The starting design is an antibody Fv that has no well-defined way of sitting on its target, an NADPH-dependent FMN reductase-like domain-containing protein. All structures and outcomes here come from computational prediction, and none has been tested at the bench.

Target sequence: MKVIGIIGSPRKDGNTTYLMKRVLEVLDNNFETEMIFLKELDINPCEGCHSCVNKGNCIIEDDMQLIFEKLKKSSVILLSSPVYMGGTTSRLRIFMERTWHLRKGQLKNKIASYIVVGRRDLGVAVNEIEEYFSRIKALKLSGIIGYGFEKNDINKDHESLNNVARLSNQILNLYKTKNL

Starting design: VH: DVQLQESGPSLVKPSQTLSLTCSVTGDSVSSGSWSWIRKFPGNRLEYMGYVFSHGKTYYNPSLKSRISITRDTSKNQYYLDLNSVTTEDTATYYCANRASAYWGQGTLVTVSA VL: DIVLTQSPATLSVTPGNSVSLSCRASQSVYAQVHWYQQKSHESPRLLIKAATLRLSGIPSRFSGSGSGTDFTLSINSVETEDFGMYFCQQALYQPLTFGGGTKLEIK

In silico complex, binder last:
């Protein structure tokens, strides 16, 4: 019963990272949780070499190799990104493209959701993540959308806490329904 | 199997700092989340705080700035420091994983002059 | 803080009979309530996670139900080893809080 949270934001103290931490803190009451901050990892873009077709795994030896194993062992995958130029961060895009070899069922039926924060026009970033979830055949839950949150004091945003509670409960309920 | 064991003084004087150690075997303190819980005379339980796998801590507001939870991954231990104790801090102190499936045996700490 | 009110405070029962222990939250915590047993001179033992999920090794006579604000721990055919304290705990909102407990004792 493992949850993996992938943080595409470059900022450890940004709004998106804050919301992911809050979600994982609540889920940690019921699941084993892990947070991966992509900026701290040595991850490289896909080279389009197609070596994974024959080998069943990506040949690029960087920190993505550890992430592949963590994804396969997880029950719940959470992706988070601020909106940069209308889409997700480049780091989250790199993560998504490097997992192309896992599209064949290794991540099928895992519970997946998102946290997207931006000022306006978040739909393209959300659609990008949802398309990725469809490609890996995950069970999608509607995530958390945040608009320009400012972190002043960490416990004063009641609306964000309600959305965290909702998503956490939906994840727990879907997990129970899957039975084994 | 995961096992937790508390250690530290059983008697602390008022105004001093209560310092406890939790030794963990069967799992890494850098993996998962680890908590301190206390039980007062009269069977009231209080969640004091916890440290997450990524190093962030949460402290119960009732303890304000008196509490600190830290860890040492090389020794596979995590710690409780509770400053400026009073007789009201007399309790049995437990370490536990955050999901509370694994608890230590508990240690009674008495705060008395 | 979320207040959890457990009732009754003490429940006397003859072994072999069934009982239900109540936990009421001051606001909805969805299904995120845990149940613990604590016998004399022991640490708490987690019985039920997330209102209904019995942990491995817990006897099937223990079951949990409820959601929102009202939660119940049921013990079918109480055995002598079941006597002790029972606590509920909400696992959703910080600070995490415990109920005041129900003492289950022999009648």

Binder residues carry a VH or VL prefix and are numbered sequentially along each chain; residues without a prefix are the target's. Each trial is compared with the parent sequence, the best design up to that point.

The first trial is VH A99P, in CDR-H3, and a quick pass predicts that it helps binding. The Fv now settles into a definite pose, with the proline against N29 of the target. Proline restricts the backbone, so it may hold the loop in a shape that suits this surface. The mutation joins the parent sequence.

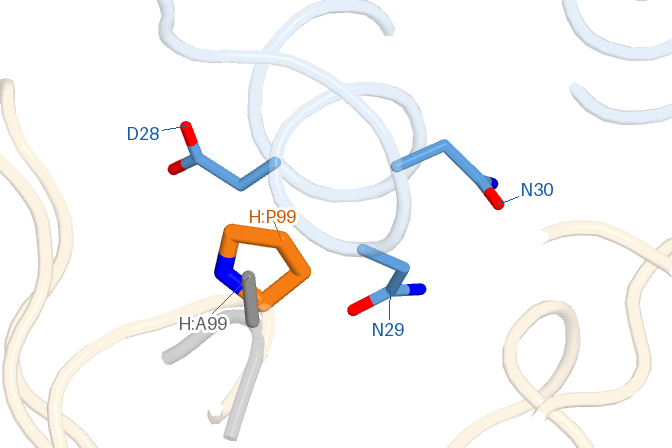
VH A99P near target D28, N29 and N30, with the old side chain gray, the new one orange and target residues blue. These views use one predicted model apiece and draw its polar contacts as dashes; a bond that most other predictions lack is treated as absent in the text.

The VH F52Y variant, in CDR-H2, is thought to leave the binder less able to bind. The phenylalanine rests on E25, and with tyrosine the pose becomes uncertain, leaving no contacts to show why a hydroxyl matters in this background. The parent sequence stands.

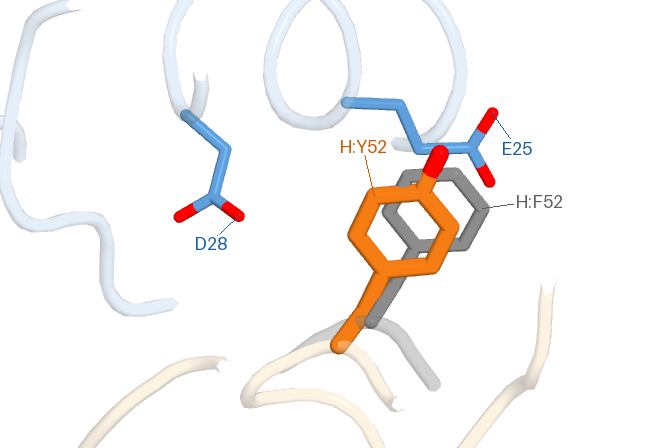
VH F52Y with target E25 and D28.

Given VH H54W, also in CDR-H2, the model expects improved binding. Histidine lies against K21, E25 and M35 and hydrogen bonds to E25. Tryptophan gives up that bond and K21, keeps E25 and M35, and reaches L24. The larger ring probably suits the hydrophobic patch that L24 and M35 form between helix and strand.

Nearby, VH F52 and VH R98 gain packing on D28, and VH K56 forms a salt bridge with E25. VH S53 loses a hydrogen bond to T33, and VL Y93 leaves A165. The tryptophan is carried forward.

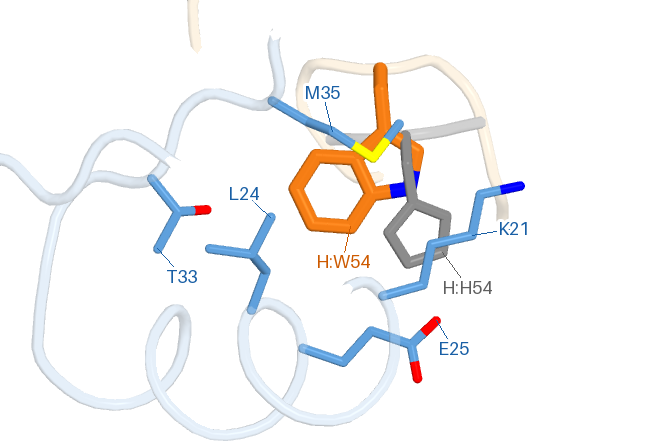
VH H54W with target K21, L24, E25, T33 and M35.

For VL A31I, in CDR-L1, the predicted strength of binding persists. Alanine only grazes the helix bearing N169, L172, N173 and K176. Isoleucine leans on L172 and K176, and its backbone hydrogen bonds to N169. The closer fit brings no clear gain, and the mutation is set aside.

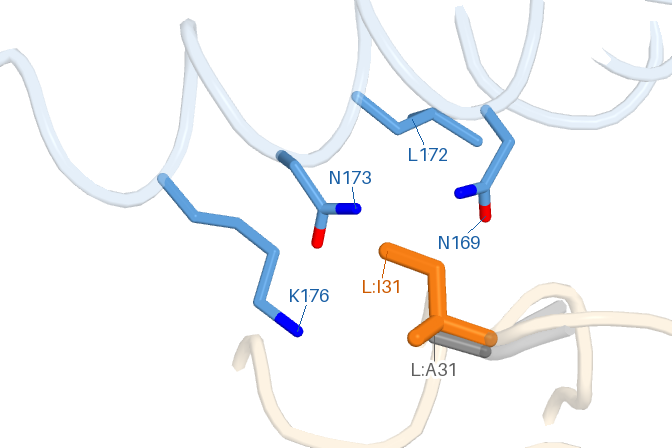
VL A31I with target N169, L172, N173 and K176.

A quick pass on VH F52Y/P99N with VL T52Y predicts serious harm to binding. In the parent sequence, VH F52 covers E25 and D28, VH P99 meets N30, and VL T52 in CDR-L2 hydrogen bonds to K176. The variant has no reliable pose. Losing the proline is a plausible cause, but the mutations cannot be separated, and none is kept.

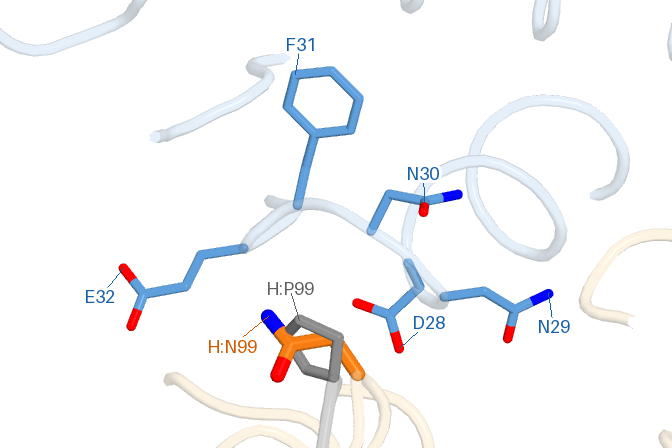
VH P99N with target residues D28 through E32.

VH R98S with VL L53N/L92G is thought to leave the binder far less able to bind. VH R98 in CDR-H3 makes a salt bridge with D28 and a hydrogen bond to N29, while VL L53 in CDR-L2 rests on K176 and VL L92 in CDR-L3 on A165. Charge and hydrophobic surface go together, so the loss of a defined pose cannot be pinned on either. All are discarded.

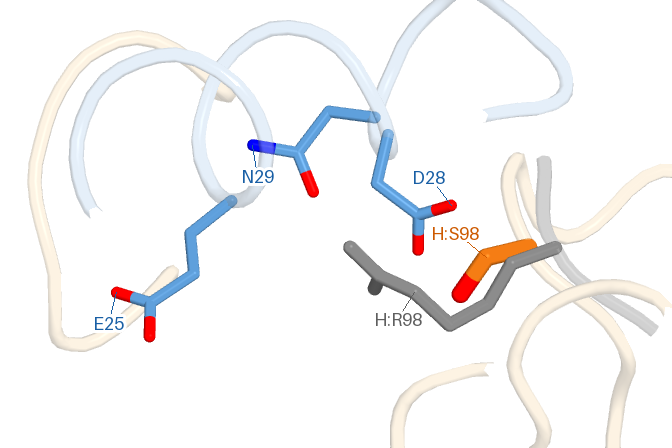
VH R98S with target E25, D28 and N29.

Given VH S33V, in CDR-H1, the model expects greatly diminished binding. Serine hydrogen bonds to D28, and with valine the Fv no longer docks convincingly. A branched, nonpolar side chain probably both crowds the carboxylate and deprives it of a partner. Serine stays.

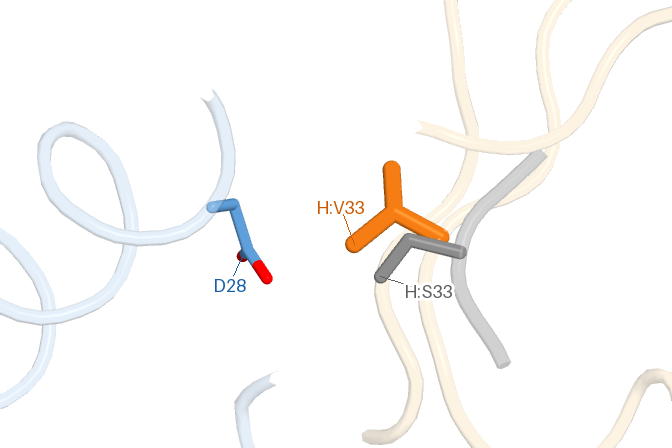
VH S33V with target D28.

For VH P99T, the predicted strength of binding shrinks sharply. Threonine touches N30 just as proline does, and VH R98 even adds a hydrogen bond to the E25 backbone. The contacts do not explain the drop, which fits the idea that proline works by shaping the loop. It is retained.

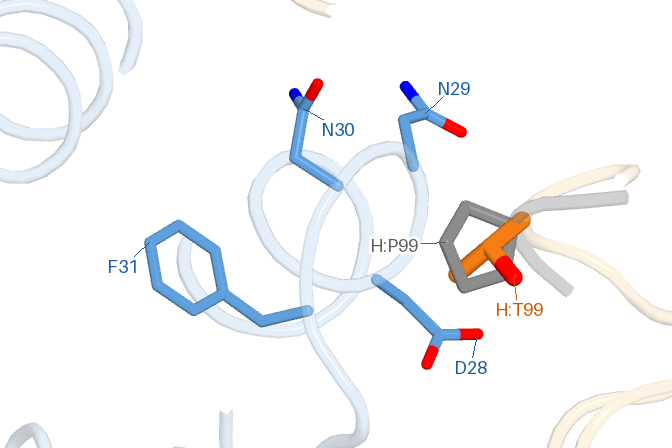
VH P99T with target D28, N29, N30 and F31.

A quick pass on VH R98K suggests that it helps predicted binding. Lysine preserves the salt bridge with D28 and the hydrogen bond to N29, and trades arginine's packing on D28 for a hydrogen bond to that residue's backbone. VL H34 also comes against N30. The compact ammonium group may fit here better than a broad guanidinium, and lysine enters the parent sequence.

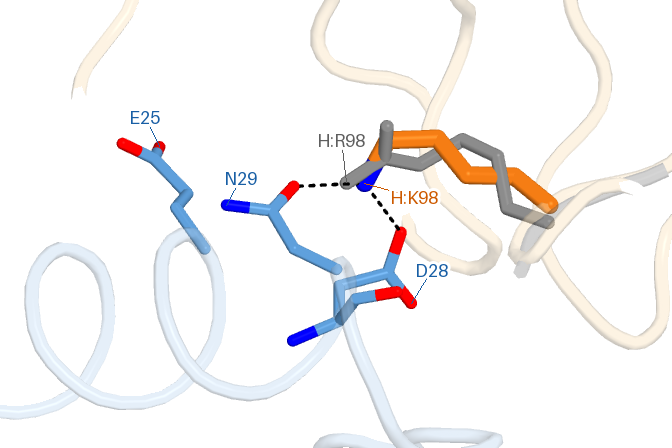
VH R98K with target E25, D28 and N29.

The VL A91H variant, in CDR-L3, is thought to leave the binder much less able to bind. Histidine keeps alanine's packing and backbone hydrogen bond at N29 and adds a bond to N30. However, VH F52 comes off D28, and the backbone bonds from VH S53 to T33 and VH K98 to D28 disappear. New contacts from VH K98 to E25 and VL L92 to V26 suggest that the bulkier ring shifts the whole Fv. Alanine remains.

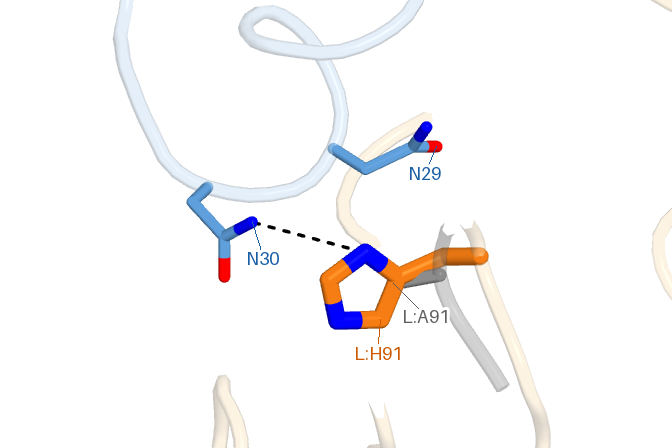
VL A91H with target N29 and N30.

Given VL L53M, the model expects essentially unaltered binding. Leucine lies against M1, Y175 and K176, and methionine holds Y175 and K176 but misses M1. Packing of VL H34 on N30 and VL A91 on N29 also lapses. Either hydrophobic side chain seems adequate, and the parent sequence is unchanged.

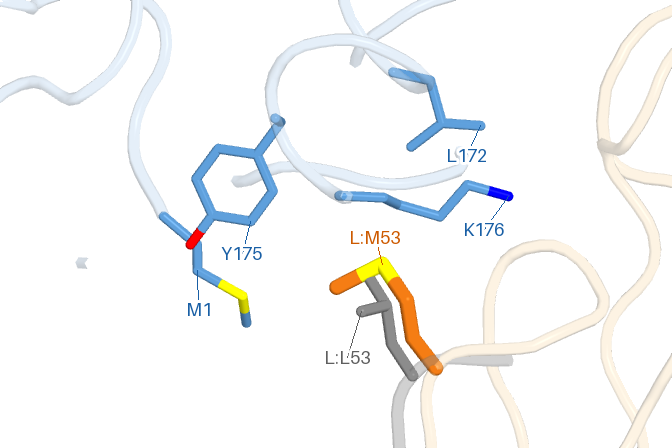
VL L53M with target M1, L172, Y175 and K176.

For VH F52Y with VL A31I/L53M, the predicted strength of binding grows. The tyrosine covers E25 and D28 as phenylalanine does, and the methionine matches leucine on M1, Y175 and K176. The isoleucine turns alanine's glancing contact into packing on L172, N173 and K176. VL H34 and VL A91 again lose their packing on N30 and N29.

None of these mutations helps alone, and the tyrosine is unfavorable in an earlier parent sequence. Their value apparently depends on context, so none can take the credit. All three are carried forward.

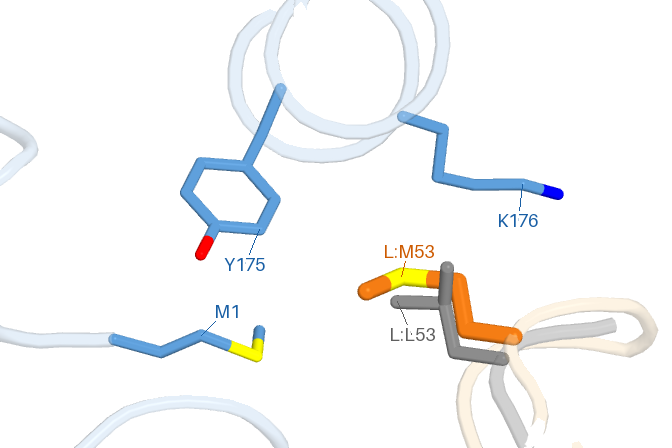
VL L53M with target M1, Y175 and K176.

A quick pass on VH S53T, in CDR-H2, predicts little effect on binding. Both hydroxyls hydrogen bond to the backbone of T33 in the target's strand, so the extra methyl seems merely tolerated. VH D27 also moves away from the like-charged E32, without evident benefit. Serine is kept.

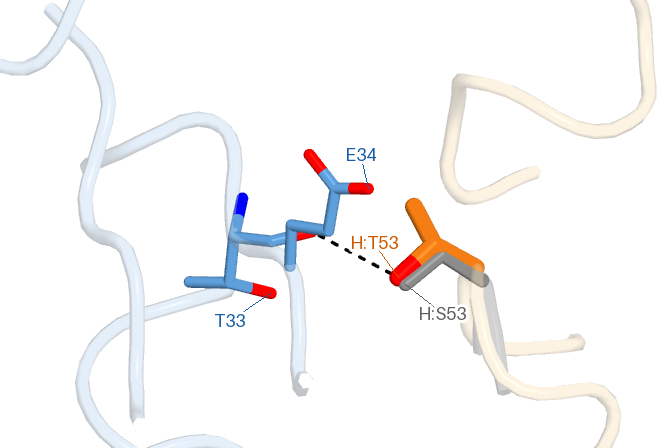
VH S53T with target T33 and E34.

The VL L92Q variant is thought to leave the binder about as able to bind. Leucine's packing on A165 gives way to a hydrogen bond with N169. VL Y30 takes over A165 and VL A91 regains N29, while VL I31 loses K176 and VL Q32 its bond to S168. The exchanges appear to cancel, and leucine stays.

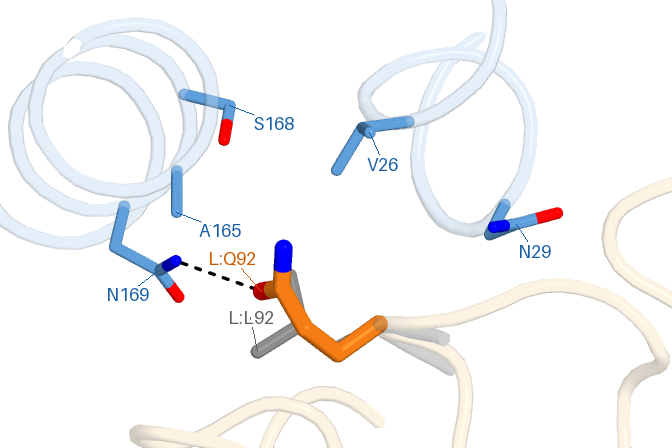
VL L92Q with target V26, N29, A165, S168 and N169.

Given VH D27W, in CDR-H1, the model expects binding that is largely unaltered. Aspartate sits close to the like-charged E32, whereas tryptophan packs against it. Removing the apparent repulsion achieves little, perhaps because water screens these charges. The mutation is not adopted.

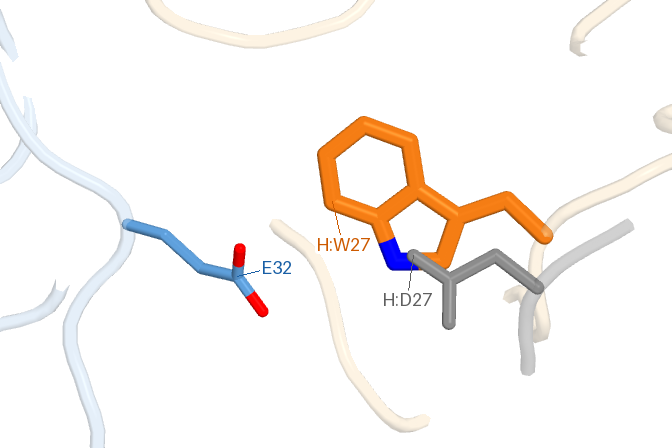
VH D27W with target E32.

For VH S33T with VL A50T/L92A, the predicted strength of binding shrinks greatly. VH T33 keeps serine's hydrogen bond to D28 and also presses against it. In CDR-L2, VL A50 sits on L172 with a backbone hydrogen bond to K176, and threonine abandons both for N30. VL A92 makes no lasting contact where leucine reaches A165.

VH S53 also loses T33 and VL Y30 loses N169, despite new VH packing on K21, E25 and E32. Crowding at the small residues could be responsible, as could the shortened leucine. The parent sequence stands.

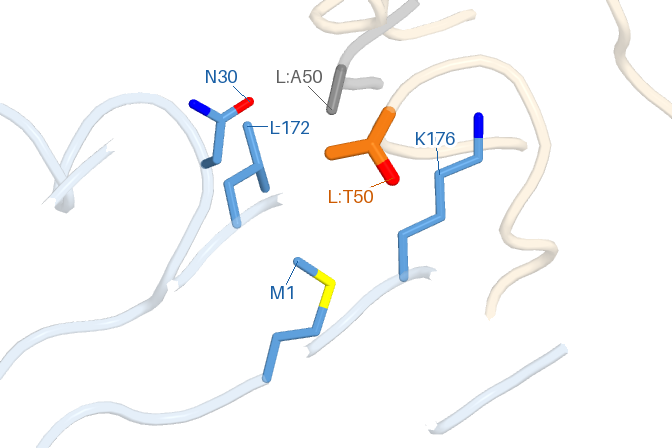
VL A50T with target M1, N30, L172 and K176.

A quick pass on VH K56D, in CDR-H2, predicts that it helps binding. Lysine pairs with E25, while aspartate pairs with K21, a turn away on the same helix. The pairing with K21 may have better geometry, though the contacts do not settle this, since the aspartate also lies near the like-charged E25. The mutation is kept.

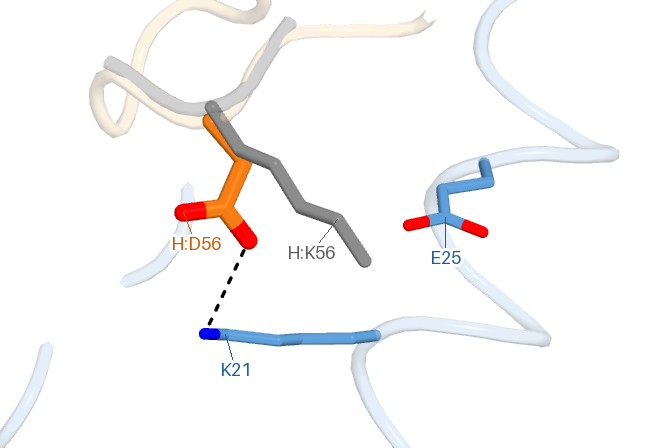
VH K56D with target K21 and E25.

The best design overall therefore carries VH F52Y/H54W/K56D/R98K/A99P and VL A31I/L53M. It has a well-defined modelled interface and is predicted to bind far better than the start.

Final design: VH: DVQLQESGPSLVKPSQTLSLTCSVTGDSVSSGSWSWIRKFPGNRLEYMGYVYSWGDTYYNPSLKSRISITRDTSKNQYYLDLNSVTTEDTATYYCANKPSAYWGQGTLVTVSA VL: DIVLTQSPATLSVTPGNSVSLSCRASQSVYIQVHWYQQKSHESPRLLIKAATMRLSGIPSRFSGSGSGTDFTLSINSVETEDFGMYFCQQALYQPLTFGGGTKLEIK

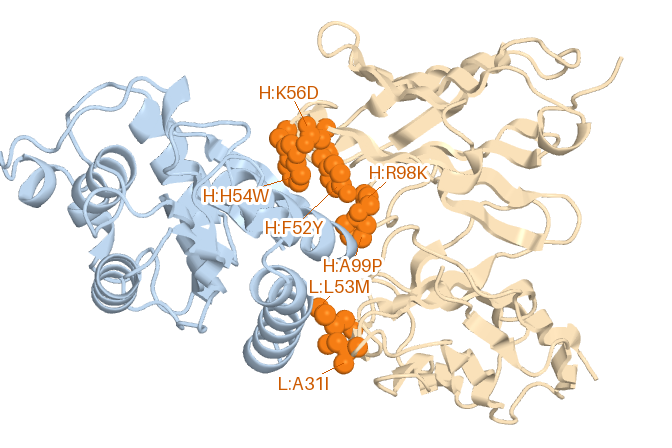
The final complex, with the target pale blue, the binder pale orange and side chains that differ from the start as orange spheres.

The predictions favor a binder centered on D28, N29 and N30 of the target. D28 wants a positive charge at VH 98, preferably lysine, and a small hydrogen bond donor at VH 33. Proline at VH 99 and alanine at VL 91 sit best against the asparagines. In CDR-H2, the favored pattern is an aromatic ring at VH 52 over E25 and D28, a hydroxyl at VH 53 for the T33 backbone, tryptophan at VH 54 on L24 and M35, and aspartate at VH 56 facing K21.

VL covers the helix from A165 to K176. The favored design places hydrophobic side chains at VL 31 and VL 53 and alanine at VL 50, with VL Q32 hydrogen bonding to N30 and N169, and VL T52 to K176. VH 27 and VL 92 allow some latitude.

The predictions argue against replacing the proline, putting valine at VH 33 or adding bulk at VL 91. They also warn against choosing a side chain simply for an extra contact, which here can bring no gain or unsettle the rest of the interface.